Scientist: The target is a bacterial antibiotic biosynthesis monooxygenase, with this sequence: MQMIVYLYRWKIKAGKELQFEENWSIVTEAILDQCGSYGSRLHRSAQGEYLGYAQWPDQLTREKCELDASVQDARVLMRDAIEFSYEDDLLEIRSDYLVHQLHVSP

The starting minibinder is: QTELEKQLKEAKAERKAHRKVSNKKFKEWYALTESGKASKEEVDRALAAHAEAFANVQEAHRFVQYLQILIAQQ

Predicted starting complex, target first:
């Protein structure tokens, strides 16, 4: 099974960026710990929109991801911060030249 | 290998401790903004306090990732 990538794009309600980022990272941590994702990264553009990049081993692993109730409040608060969600993009990796980063000091 | 796994468990506990602080600072900010009565100075202090706590979570998480990489290389 080929590794897959999802790209998410969001417009966040003005003044709710902190709410989105805190609660996104709670949900994402749970996904890493409970669902077998290969991780994700959150980005903010110069225009203030957010892009999430997420890697998964396969589509089934992603579809079977069910988080326990401990993160339900964070999911609600994260979604409440979203003004608008663009259509998700499911991507296939064709070439990979990323340099894997280890923990580094500033 | 058991030493790295012990360190990983401790690192995850530390990340969790930082998460609790970050979420507490978020909740304090949230309560201020929901009140409709907070001054700009109060909101700005809450934003800064959360930003510091949130950065500490991210640093703790990078250390968790570092240990996971070392374990995978064994």
């Amino acid at each position: 099974m080929q590794m897959i990538v999802y790209l998410y794009r969001w417009k966040i309600k003005a003044g709710k960026e902190l709410q989105f980022e805190e609660n996104w990272s709670i949900v994402t941590e749970a996904i890493l710990d409970q669902c077998g994702s290969y991780g994700s990264r959150l980005h903010r553009s110069a225009q203030g929109e957010y892009l999430g990049y997420a890697q998964w081993p396969d589509q089934l692993t992603r579809e079977k991801c069910e988080l326990d109730a401990s993160v339900q409040d964070a999911r609600v608060l994260m979604r409440d911060a979203i003004e608008f969600s663009y259509e998700d993009d499911l991507l296939e990796i064709r070439s990979d030249y990323l340099v894997h980063q280890l923990h580094v000091s500033p | 290998q058991t030493e790295l796994e012990k360190q990983l468990k401790e690192a995850k506990a530390e990340r969790k401790a930082h998460r609790k602080v970050s979420n507490k600072k978020f909740k304090e900010w949230y309560a201020l903004t929901e009140s409709g009565k907070a001054s700009k100075e109060e909101v700005d202090r809450a934003l800064a306090a959360h930003a510091e706590a949130f950065a500490n979570v991210q640093e703790a998480h990078r250390f968790v990732q570092y240990l996971q990489i070392l374990i995978a290389q064994q």

Colleague: All structures and binding outcomes here are computed predictions, not measurements.

Scientist: Binder N23 and H50 both hydrogen-bond to target E22, the former through a backbone contact, and H50 also rests against target L18 and E22. Is binding preserved in the N23I/H50K variant?

Colleague: No, predicted binding falls sharply, and no reliable bound arrangement emerges. Isoleucine has no polar side chain and lysine lacks histidine's ring, so the fit around target E22 probably suffers. The starting design remains the current lead.

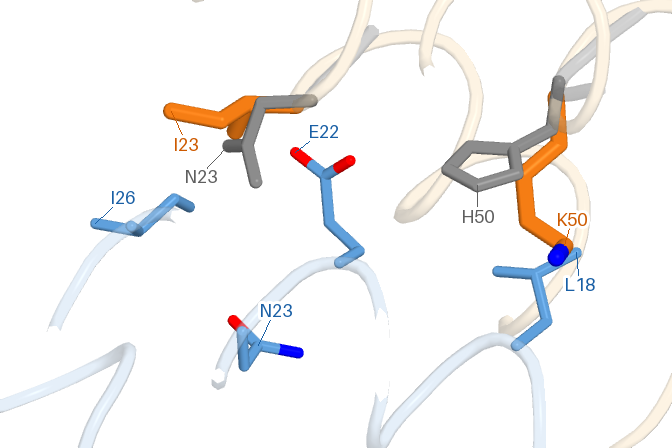
N23I/H50K overlaid on the earlier pose near target L18 and E22, with old side chains gray, new ones orange and target residues blue. Only one of the repeated predictions is pictured each time, with dashes for its possible hydrogen bonds; the text goes by what most predictions agree on, which may be fewer bonds.

Scientist: Binder R19 forms salt bridges with target E22 and E29, hydrogen-bonds to S25 and lies against S25 and I26. Binder H61 only grazes target L32. What is your verdict on R19Y/H61R?

Colleague: Strongly unfavourable in the prediction, with no dependable placement on the target. Tyrosine cannot replace a positive charge between two glutamates, which makes R19Y the likelier cause.

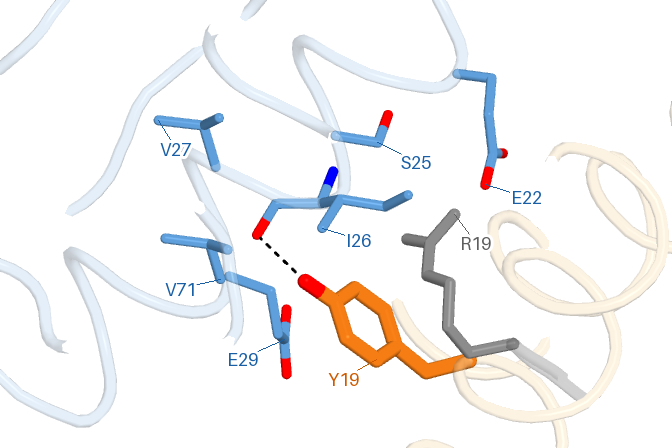
R19Y beside target E22, S25, I26 and E29.

Scientist: On the binder's second helix, F54 packs against target E21, E22 and S25, and Y66 against the target's loop residue H103. Is F54L/Y66A a worse binder than the current lead?

Colleague: Yes, it is predicted to bind worse. L54 just brushes target E22, and A66 just brushes L102. Binder N23 and Q65 gain packing on target I26 and L102, but R15 loses its salt bridge to target E29 and R19 leaves target S25. The smaller side chains probably cover too little surface.

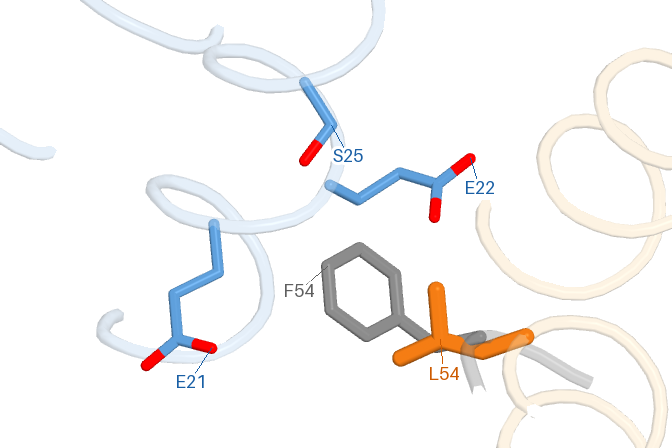
F54L beside target E21, E22 and S25.

Scientist: Binder S22, like H50, hydrogen-bonds to target E22. True or false: S22A/H50Y would cost some binding.

Colleague: True, and the predicted loss is large. Y50 keeps histidine's packing and hydrogen bond, but A22 hardly reaches target E22. Binder R15, R19 and N23 also lose polar links to target E29, S25 and E22, respectively. The missing serine hydroxyl or the bulkier ring could be unsettling the first helix.

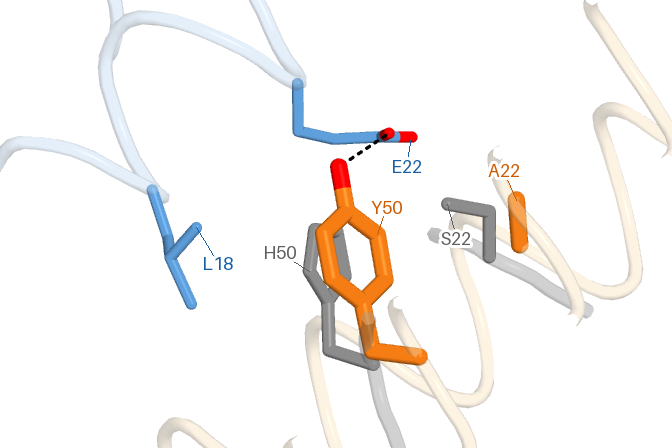
S22A/H50Y beside target L18 and E22.

Scientist: Binder K12 has no stable target contact, while I69 rests on target L102. Does K12V/I69T preserve binding?

Colleague: Predicted binding is preserved and improved, so this becomes the current lead. Neither V12 nor T69 holds a steady contact, and binder R62 comes off target H103. The contacts don't explain the gain.

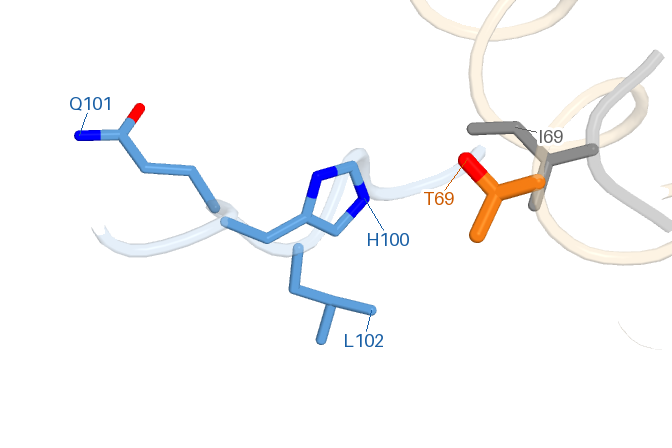
I69T near target H100, Q101 and L102.

Scientist: In this new lead, binder K16 pairs with target D33, and R19 still bridges target E22 and E29. How would you judge K16V/R19E?

Colleague: Unfavourably: modelled binding drops steeply, and no convincing complex forms. Removing two positive charges and adding a negative one probably turns attraction to this acidic stretch into repulsion.

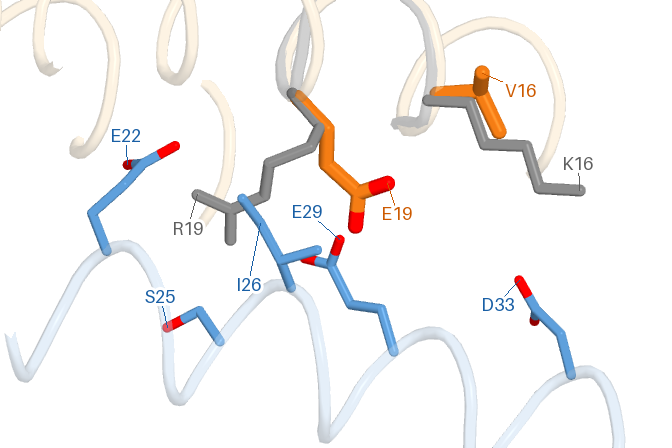
K16V/R19E overlaid on the earlier pose near target E22, E29 and D33.

Scientist: R19N/S22A replaces that bridging arginine and the serine bonded to target E22. Does it bind worse than the current lead?

Colleague: Yes, far worse by prediction, and its position on the target is uncertain. Asparagine is short and neutral, and alanine has no hydroxyl, so target E22 presumably loses two partners at once.

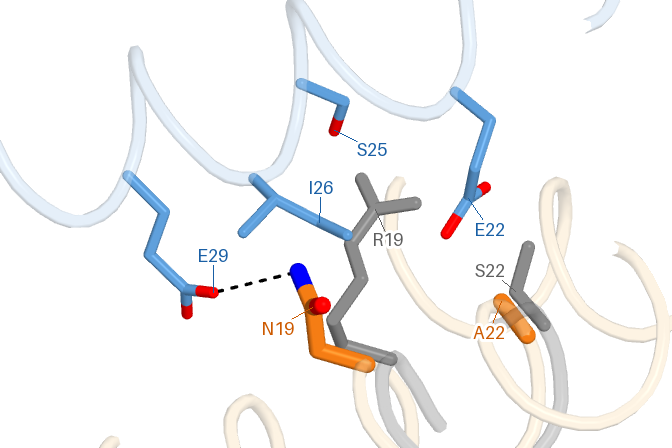
R19N/S22A near target E22, S25, I26 and E29.

Scientist: Binder R15 lies against target E29 and forms a salt bridge with D33, whereas binder F63 now has no lasting contact. True or false: R15E/F63W would lose binding.

Colleague: True, the computed loss is large. The binder adopts a different pose, where neither E15 nor W63 engages the target steadily. Target E29 and D33 plausibly repel the new glutamate.

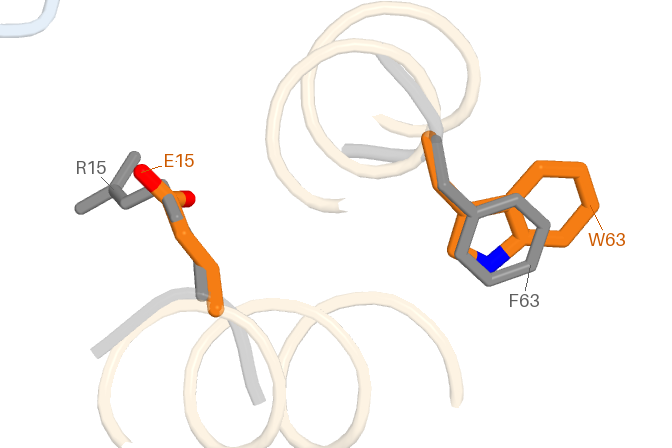
R15E/F63W, with the old binder overlaid on the new pose and no target residue close enough to draw.

Scientist: Binder R19 spans target E22 and E29, while H50 touches target L18 and bonds to E22. Is binding preserved with R19Y/H50S?

Colleague: No, it is predicted to be greatly reduced, with no trustworthy pose. Tyrosine again removes the charge at 19, and serine is probably too short to take over histidine's contacts.

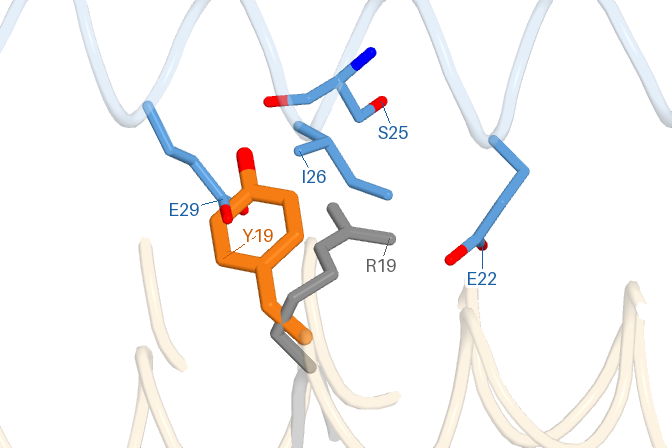
R19Y overlaid on the earlier pose near target E22, S25, I26 and E29.

Scientist: Back to binder R15, paired with target D33, and the unengaged F63. What is the verdict on R15K/F63W?

Colleague: Favourable; predicted binding goes up, and both mutations join the current lead. K15 forms a salt bridge with target E29, and W63 lightly touches target S105. Binder R62 returns to target H103, though R19 loses its bridge to target E22. This differs from R15E/F63W only at 15, suggesting that charge matters there. Which mutation brings the gain over the previous lead is unresolved.

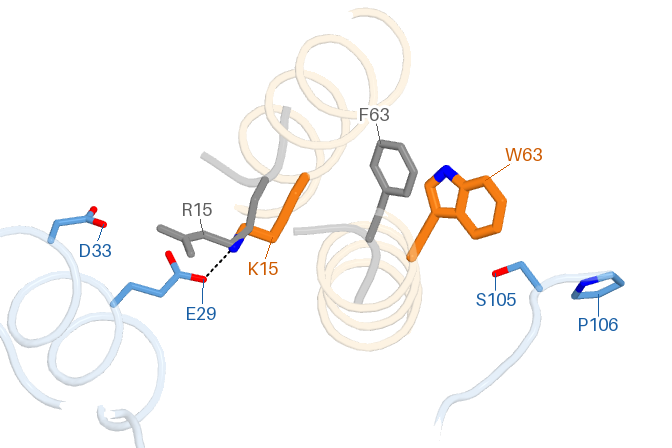
R15K/F63W with target E29, D33, S105 and P106.

Scientist: Binder R19 now pairs with target E29, bonds to S25 and packs along S25 and I26. Binder S22 still bonds to target E22. Is R19H/S22K worse than the current lead?

Colleague: Yes, it is expected to bind much worse, and no clear docking arrangement appears. Histidine is shorter than arginine and mostly neutral. Lysine could complement a glutamate, but may be too long for serine's place.

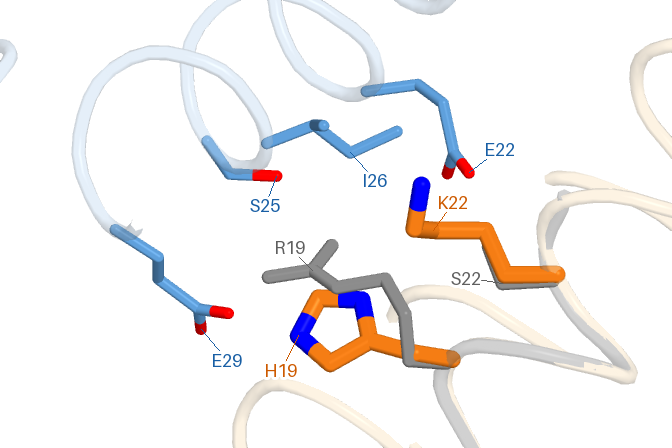
R19H/S22K overlaid on the earlier pose near target E22, S25, I26 and E29.

Scientist: Binder F26 sits against target Q19, E22 and L77, and F54 against target E21 and E22. True or false: F26E/F54Q would weaken binding.

Colleague: True, severely so in the prediction, which finds no credible bound pose. Both rings give way to polar chains, likely sacrificing packing, and one brings a negative charge toward target E22.

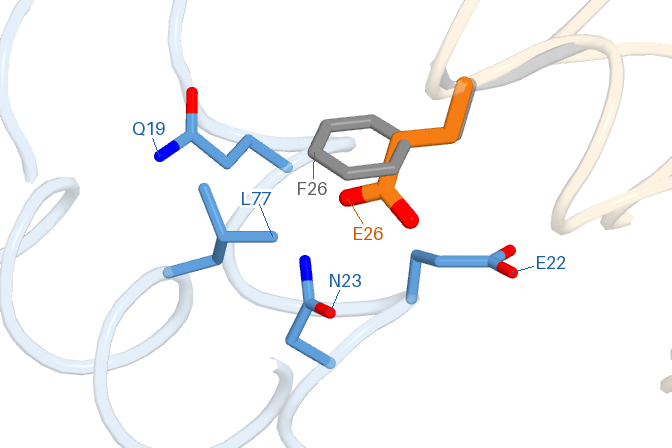
F26E overlaid on the earlier pose near target Q19, E22, N23 and L77.

Scientist: Binder N23 hydrogen-bonds to target E22, including a backbone contact, and W63 skims target S105. Does binding survive N23E/W63L?

Colleague: No, modelled binding is much reduced. Binder E23 packs on target I26 but sits near the like-charged E22, and L63 has no stable contact. Binder R19 regains its bridge to target E22, while F26 and H50 stop packing on it. Repulsion is a likely contributor.

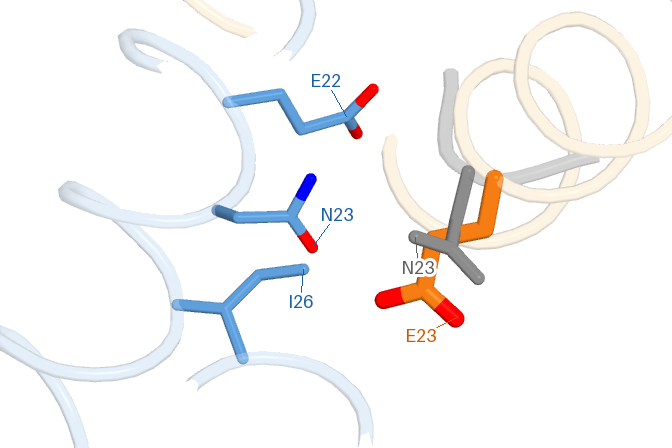
N23E beside target E22, N23 and I26.

Scientist: Binder S22 bonds to target E22, and F26 covers target Q19, E22 and L77. Your verdict on S22E/F26Y?

Colleague: Very unfavourable for predicted binding, with the binder's placement unresolved. The new glutamate would face target E22, and tyrosine's hydroxyl may fit poorly near the nonpolar L77. Either could be responsible.

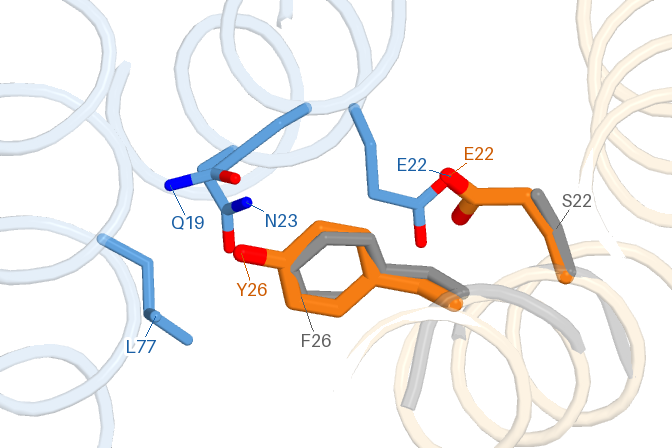
S22E/F26Y overlaid on the earlier pose near target Q19, E22, N23 and L77.

Scientist: Binder Y66 now rests on target V104. Is S22I/Y66F, which also replaces the serine bonded to target E22, a worse binder than the current lead?

Colleague: Yes, by a wide predicted margin, and without a reliable pose. Phenylalanine keeps the ring, so I suspect isoleucine more: it adds branched bulk and cannot supply serine's hydrogen bond.

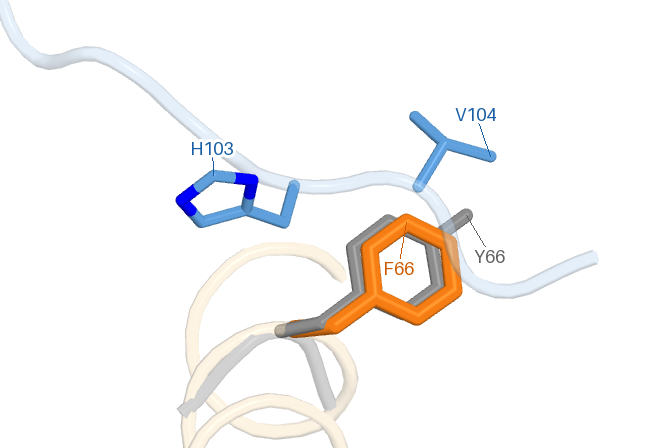
Y66F overlaid on the earlier pose near target H103 and V104.

Scientist: Binder N23 bonds to target E22, and F54 lies across target E21 and E22. True or false: N23T/F54K would cost binding.

Colleague: True, predicted binding falls a long way. T23 keeps the hydrogen bonds, K54 forms a salt bridge with target E21, and R19 bridges target E22 again. However, binder K15 trades its salt bridge with target E29 for packing, R19 loses its bond to target S25, and F26 shifts from target L77 to L18. The new charge pairs apparently cannot make up for the lost ring and rearranged contacts.

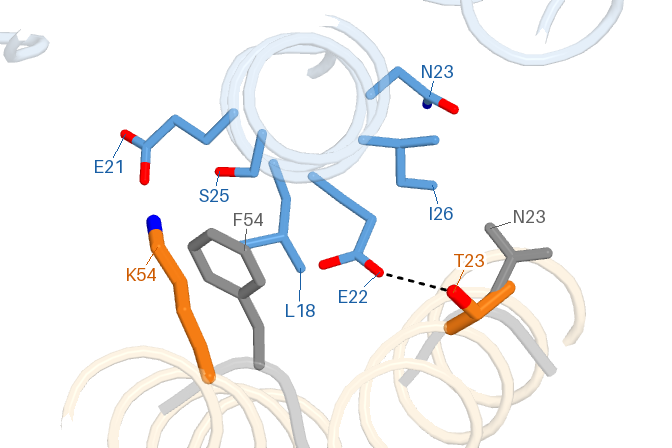
N23T/F54K beside target L18, E21, E22, N23, S25 and I26.

Scientist: Which design comes out best overall?

Colleague: The one carrying K12V/R15K/F63W/I69T, predicted to bind far better than the start through a confidently modelled interface. Its sequence is: QTELEKQLKEAVAEKKAHRKVSNKKFKEWYALTESGKASKEEVDRALAAHAEAFANVQEAHRWVQYLQTLIAQQ

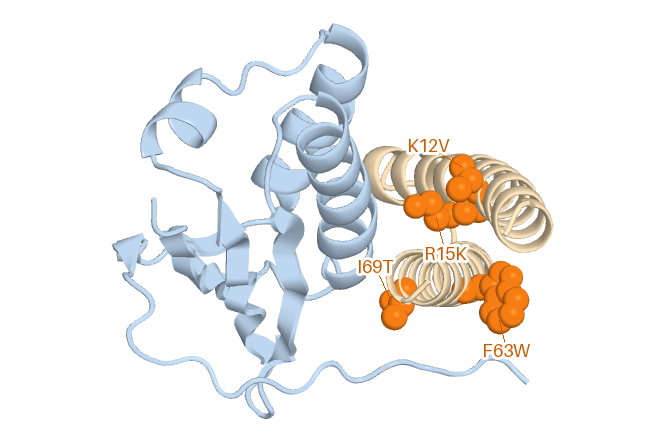
The whole final complex, with the target pale blue, the binder pale orange and side chains that differ from the start as orange spheres.

Scientist: So what does this target want from a binder?

Colleague: The predictions favor positive charge facing target E29: lysine or arginine at binder 15, and arginine at 19, which also reaches target S25 and I26. Around target E22, they favor hydrogen-bonding partners, namely a small serine at binder 22, asparagine at 23 and histidine at 50.

They also favor aromatic packing, with binder F26 and Y30 on target Q19 and L77, W29 on Q19, and F54 on E21 and E22. At the edge, binder R62, Y66 and T69 rest on the target's L102 to V104 loop in the final model.

The mutations came in pairs, so individual roles are inferences. Still, the predictions argue against acidic residues at binder 15, 19, 22, 23 or 26, against replacing R19, S22 or H50, and against giving up the rings at 26 and 54.